# Mutational analysis of a minibinder against a Frankia NlpC/P60 domain-containing protein

The binder covers a largely helical surface of an NlpC/P60 domain-containing protein from Frankia, where nonpolar side chains lie beside an aspartate and continue into a loop. All structures and outcomes here are computed predictions, not measurements.

Target sequence: MARVLSTAEGYTDHTSDDTDADDGDIPQPAGQAAAVAVDYATAQLGLPYQWGGDGPTAGDAGFDCSGLTQAAAQAAGVHLPRVAQAQFDAGPHLPAGTPLQPGDLVFFGTSTTAISHVGIFIGGNQMIDAPHKGAPVRVENYRWNNYRGATRPIHT

Starting binder, 66 residues: SAREAYRASLTLHIGFLRGAYEAREKALKEAERKGDSEERINMLREVLRILKRRIEELERMKAAVA

In silico complex, binder last:
């Protein structure tokens, strides 16, 4: 956690479920697929942005924005389309105002038909994304002016 | 059962985080040796702290399921 790479540190609280389960201190099972995707994305922090990049498993040094989200979802057993617009179109869309959960995808662009960027929400108004050439996969605030909404394809 | 599936899931998380930790540790050593920018070196150190903390959390969670 400890995110000097961005402004806030919401990620550290992503896994701060201190609520006891019947089997002791086990986090709720409802978040396991989402937690896989988030931990996969966390494992990519510091890798370079690479246009068309599908990550080291595919033989690439890095990721582009939708390559990262596609790979994170795949780690959780969920298939996503390769490009950001198609990921947005595939949904399922969250109604405006729905509180985000770690594992949600967050989308950016000039309109809902011109999506140019996607990240994976990790809590605390933070996402992990592969932002652009010259920057590494990083944690940053998702509340950009060109935010266009979120989807929840990686279930509970 | 659900407990075994959860424990296996934690093992999966730990696996790819440990692999990432080793790779970023190697990258940090190379960056220091090459005299890469202070910004890049500090970024790699912070990434390693994040990965280590998460691995330790997951190891504690896995031990609690045992």
């Amino acid at each position: 956690m400890a995110r000097v790479l961005s402004t806030a540190e919401g990620y550290t609280d992503h896994t701060s479920d201190d609520t006891d389960a019947d089997d002791g201190d086990i986090p709720q099972p409802a978040g396991q697929a989402a937690a896989v995707a988030v931990d996969y994305a966390t494992a990519q922090l510091g890798l370079p942005y690479q246009w068309g990049g599908d990550g080291p498993t595919a033989g690439d040094a890095g990721f582009d924005c939708s390559g990262l989200t596609q790979a994170a979802a795949q780690a959780a057993g969920v298939h996503l389309p390769r490009v950001a617009q198609a990921q947005f179109d595939a949904g399922p869309h969250l109604p405006a105002g729905t509180p985000l959960q770690p594992g949600d995808l967050v989308f950016f662009g000039t309109s809902t038909t011109a999506i140019s960027h996607v990240g994976i929400f990790i809590g605390g108004n933070q996402m992990i994304d592969a932002p652009h050439k010259g920057a590494p996969v990083r944690v940053e605030n998702y509340r950009w002016n060109n935010y266009r909404g979120a989807t929840r394809p990686i279930h509970t | 059962s659900a407990r075994e599936a959860y424990r296996a899931s934690l093992t999966l998380h730990i696996g790819f985080l440990r692999g990432a930790y080793e790779a970023r540790e190697k990258a940090l050593k190379e960056a220091e040796r090459k005299g890469d920018s202070e910004e890049r070196i500090n970024m790699l150190r912070e990434v390693l702290r994040i990965l280590k903390r998460r691995i330790e959390e997951l190891e504690r969670m896995k031990a609690a399921v045992a």

The binder's first helix runs along target A35 to A43 and reaches the loop at L45 to L47. Its second helix meets target D39, T42, L45, G46 and P136. Each round mutates the reference, meaning the best binder so far, which is initially the starting design.

## 1. L17N

L17N is predicted to bind far worse than the reference. Binder L17, in the first helix, rests against target D39, T42 and A43, whereas the asparagine variant cannot be placed reliably. A polar amide probably suits this partly nonpolar patch poorly.

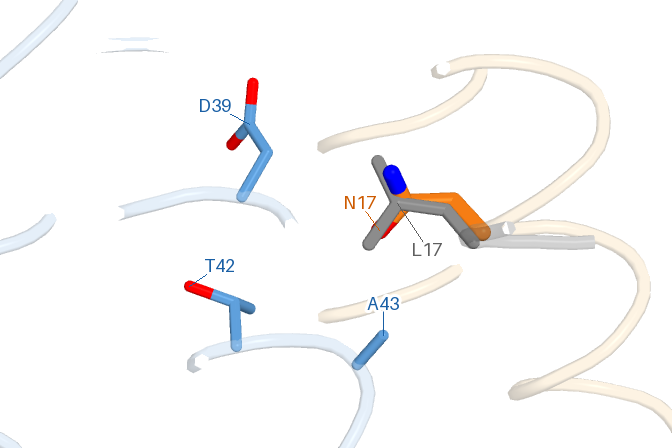
L17N laid onto the reference pose, with the old side chain gray, the new one orange, and target D39, T42 and A43 blue. Only one of the repeated predictions is pictured each time, with dashes for its possible hydrogen bonds; the text goes by what most predictions agree on, which may be fewer bonds.

## 2. Y6E

Y6E is computed to be unfavorable. The first-helix tyrosine lies against target I26 and P27, while glutamate finds no lasting partner. The binder shifts, and its R24 gains a hydrogen bond to the target Q44 backbone, apparently without making up the loss.

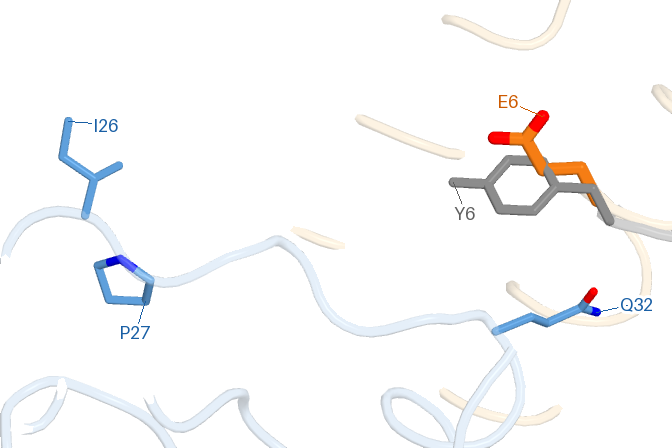
Y6E beside target I26, P27 and Q32.

## 3. R24L

With R24L, predicted binding is much worse. The first-helix arginine hydrogen-bonds to the backbone of target A43 and L45 and leans on L47. Leucine cannot form these bonds and only grazes target A43. In the altered pose, binder L17 and A20 lose target A43, and binder M43 loses target P136, suggesting that arginine anchors the wider interface.

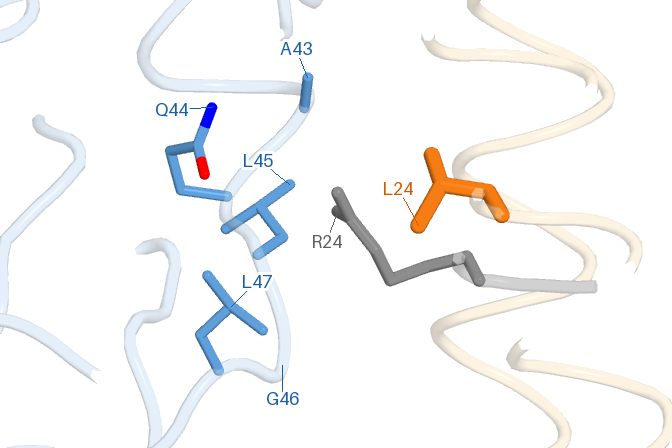
R24L with target A43 through L47.

## 4. F16D/R24Q

The pair F16D/R24Q is computed to be strongly unfavorable. No dependable pose emerges. The mutations replace a ring lying on target D39 and Y40 with a potentially repelled acid and remove the arginine that grips the target backbone. Their effects cannot be separated.

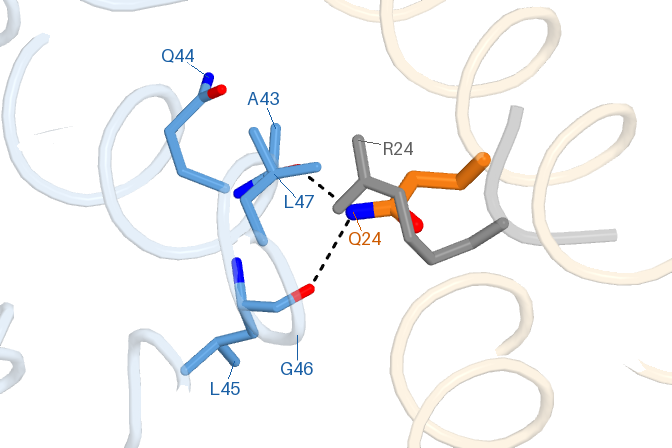
R24Q with target A43 through L47.

## 5. Y6E/A23Q

Y6E/A23Q is predicted to bind about as well as the reference and is not retained. The pose moves and binder position 6 again loses target I26 and P27, while first-helix position 23 has no stable contact before or after. A23Q may offset the cost of Y6E, but the contacts do not show how.

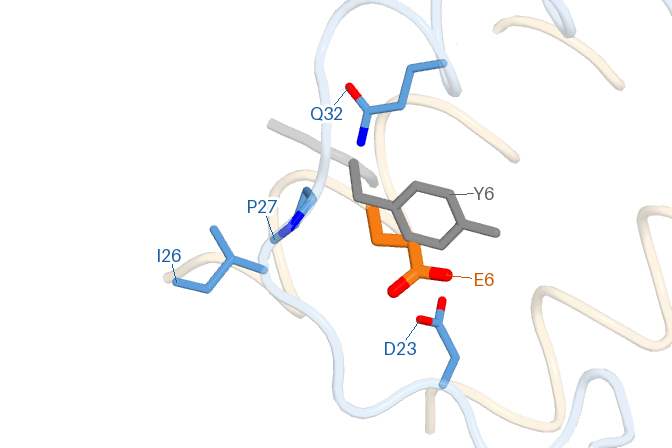
Y6E near target D23, I26, P27 and Q32.

## 6. K62R

K62R leaves predicted binding essentially unchanged and is not kept. Although the pose shifts, neither side chain at this second-helix position engages the target steadily, and the positive charge is preserved.

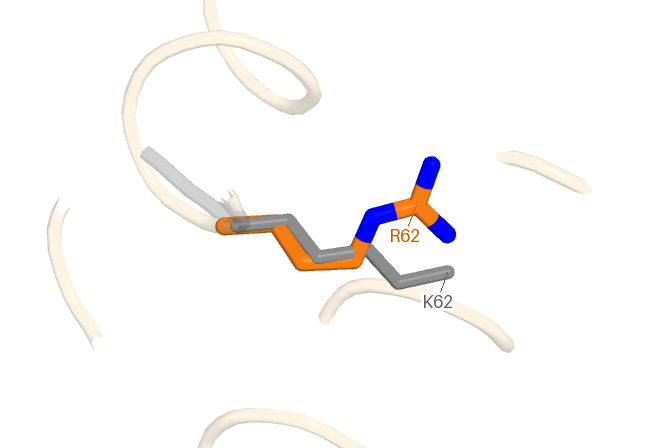
K62R, with the old binder laid onto the new pose and no target residue near enough to draw.

## 7. A20V/M61Q

The A20V/M61Q variant is predicted to bind far worse. Its placement is uncertain. In the reference, binder A20 sits against target A43, while M61 in the second helix has no consistent contact. Crowding by the branched valine is plausible, but neither mutation is tested alone.

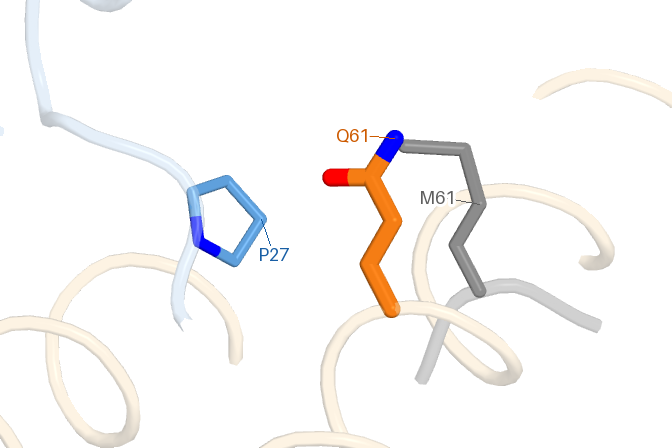
M61Q near target P27.

## 8. F16V

F16V is computed to be roughly neutral, and the reference stands. The phenylalanine's contacts with target D39 and Y40 give way to a light touch on A43 as the binder moves. An aromatic ring therefore seems dispensable here.

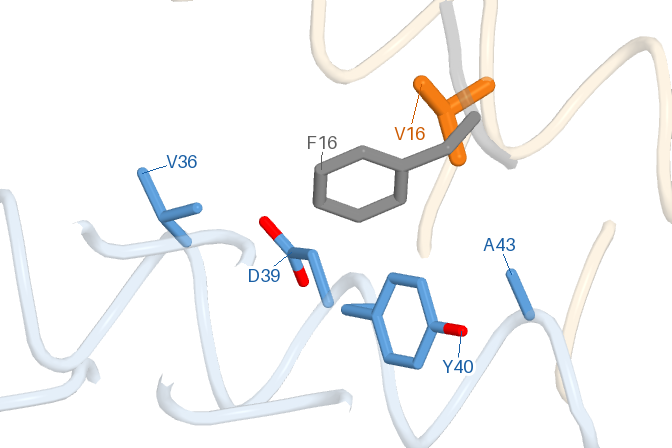
F16V with target V36, D39, Y40 and A43.

## 9. E46Y

E46Y, in the second helix, is computed to be highly unfavorable. Glutamate brushes target M1 and A2, and tyrosine only skims L5 and V139 in a shifted pose. Such marginal contacts do not explain so large a loss.

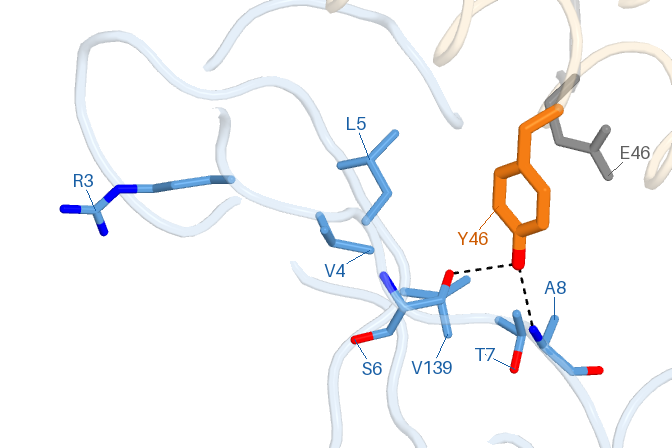
E46Y beside target R3 through A8 and V139.

## 10. R24N

Predicted binding is much worse with R24N. Asparagine keeps the hydrogen bond to the target A43 backbone but not the contacts with L45 and L47. Binder L17 and A20 slip off target A43, and binder M43 leaves target G46. Since leucine also fares poorly, arginine's reach and multiple donors probably both matter.

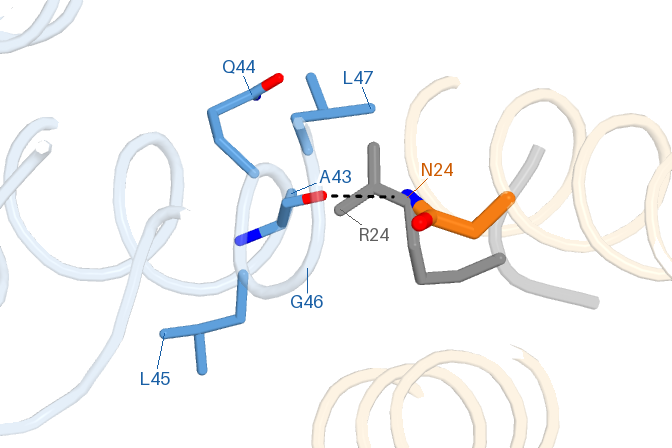
R24N with target A43 through L47.

## 11. Y6I/I50V

Y6I/I50V is computed to be strongly unfavorable. As the pose changes, binder position 6 trades target I26 and P27 for faint contact with Q28 and Q32. Second-helix position 50 still meets target L45. The larger local change is at position 6, though either mutation could contribute.

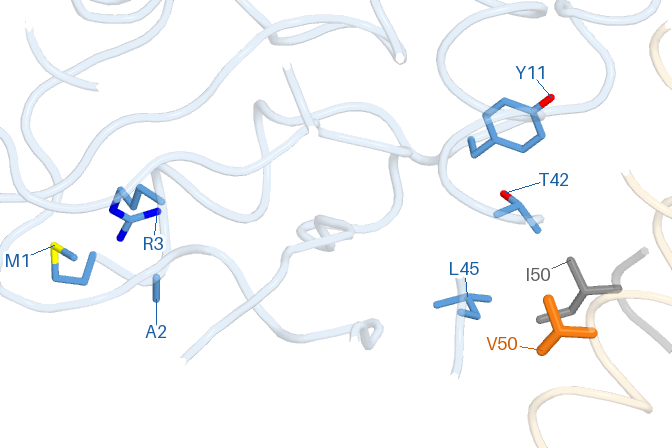
I50V with target M1 through R3, Y11, T42 and L45.

## 12. A20Q

A20Q is predicted to bind worse. Glutamine keeps contact with target A43 and adds a hydrogen bond to Q44. Binder H13 gains a hydrogen bond to target Q32, and binder V47 and L51 reach target A43. However, binder L17, M43 and I50 lose target A43, P136 and L45, respectively. The longer side chain seems to force a poorer overall fit.

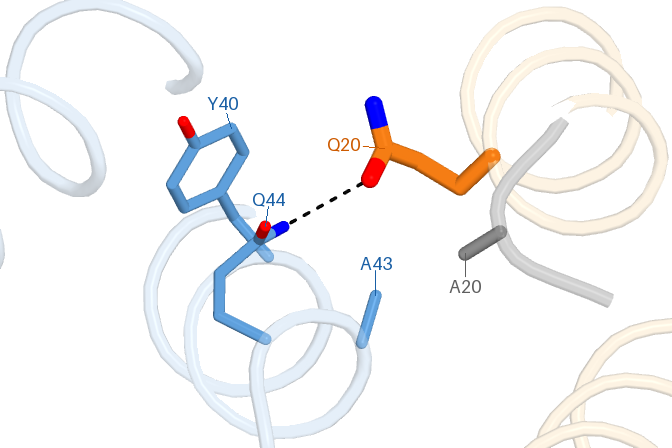
A20Q with target Y40, A43 and Q44.

## 13. R54H/E57D

The second-helix pair R54H/E57D is predicted to bind far worse. Binder R54 forms a salt bridge with target D39, whereas histidine offers a hydrogen bond to it and rests on target L5 and T42. Position 57 makes no lasting contact either way, and binder M43 loses target G46. Losing the charge pair is a likely cause, although it is not isolated.

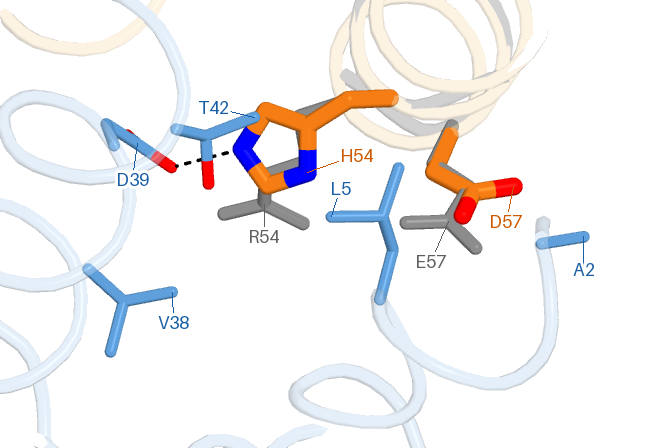
R54H/E57D near target A2, L5, V38, D39 and T42, with the old binder laid onto the new pose.

## 14. A20G

A20G is computed to be favorable, and this variant becomes the reference. Glycine hardly contacts target A43, where alanine rested. The binder resettles so that its S9 and H13 hydrogen-bond to the target G31 backbone, and its H13 also meets target A30. Glycine usually costs helix stability, but here the extra room may permit a better fit.

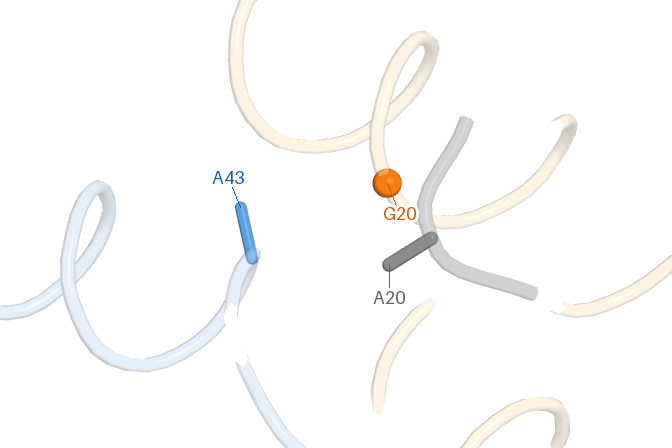
A20G opposite target A43.

## 15. L12D/L58F

Added to the A20G reference, L12D/L58F is predicted to bind much worse. No reliable pose results. Beforehand, binder L12 lightly touches target V36 and A75, and binder L58 grazes target A30 and D39. Either a charge beside nonpolar residues or added bulk on the second helix could be responsible.

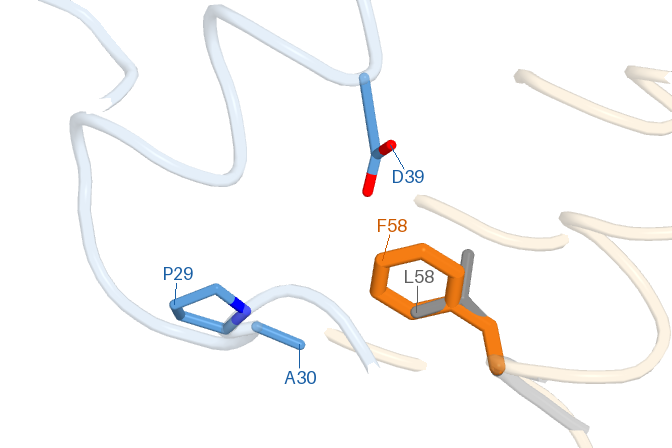
L58F laid onto the reference pose, near target P29, A30 and D39.

## 16. H13R/A23Q

H13R/A23Q is predicted to bind better and joins A20G in the reference. At binder position 13, arginine keeps contact with target A35, V36 and D39 and turns the D39 hydrogen bond into a salt bridge, while giving up A30 and G31. Binder Q23 just reaches target L47, where alanine had no steady partner.

In the new pose, binder L12 settles on target V36 as binder F16 leaves it, and binder S9 and R54 lose hydrogen bonds to the target backbone at G31 and P29. The salt bridge is a plausible source of the gain, but A23Q may contribute, as round 5 suggests.

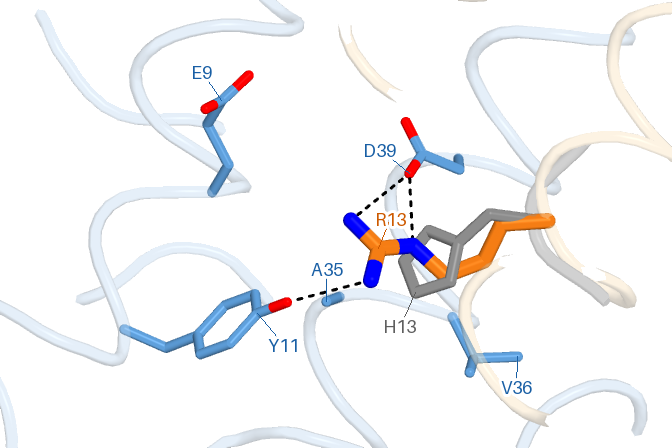
H13R near target E9, Y11, A35, V36 and D39, with the old binder laid onto the new pose.

## 17. Q23S/I50V

Q23S/I50V makes little difference to predicted binding and is not adopted. Serine, like glutamine, only brushes target L47. Binder I50 rests on target L5, while the smaller valine lightly touches L5 and L45. Both positions appear to tolerate trimming in this setting.

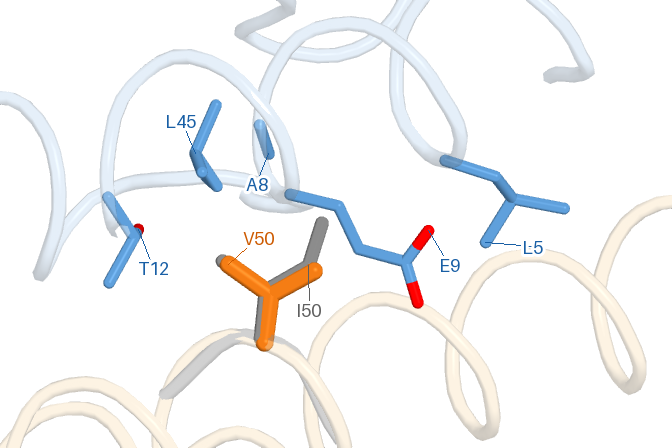
I50V near target L5, A8, E9, T12 and L45, with the old binder laid onto the new pose.

## Final design and interface preferences

The best design is H13R/A20G/A23Q, from round 16. It is predicted to bind far better than the starting design, with a confidently modelled interface.

Final sequence: SAREAYRASLTLRIGFLRGGYEQREKALKEAERKGDSEERINMLREVLRILKRRIEELERMKAAVA

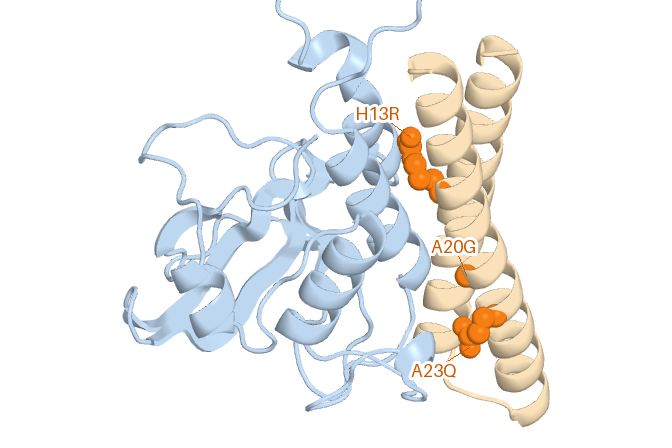
The final complex, with the target pale blue, the binder pale orange and the side chains that differ from the start as orange spheres.

The predictions favor positive charge around target D39, supplied by binder R13 and R54, with R54 also pairing with target E9. They also favor a long hydrogen-bond donor at binder position 24, where arginine holds the backbone of target A43 and L45.

Nonpolar side chains carry much of the remaining modelled interface. Binder L17 covers target D39, T42 and A43, binder L12 meets target V36, and binder F16 meets target Y40 and A75, although valine is tolerated at 16 in the starting design. Binder Y6 lies on target Y11. On the second helix, M43, V47, I50 and L51 contact target G46 and P136, L45, L5 and T42, respectively. Opposite target A43, binder position 20 does best as glycine.

The predictions argue against asparagine at binder position 17, shorter residues at 24, added bulk at 20 and tyrosine at 46. Replacing Y6 is risky. Acids at 12 or 16 and loss of R54 also look unfavorable, although that evidence comes only from paired mutations.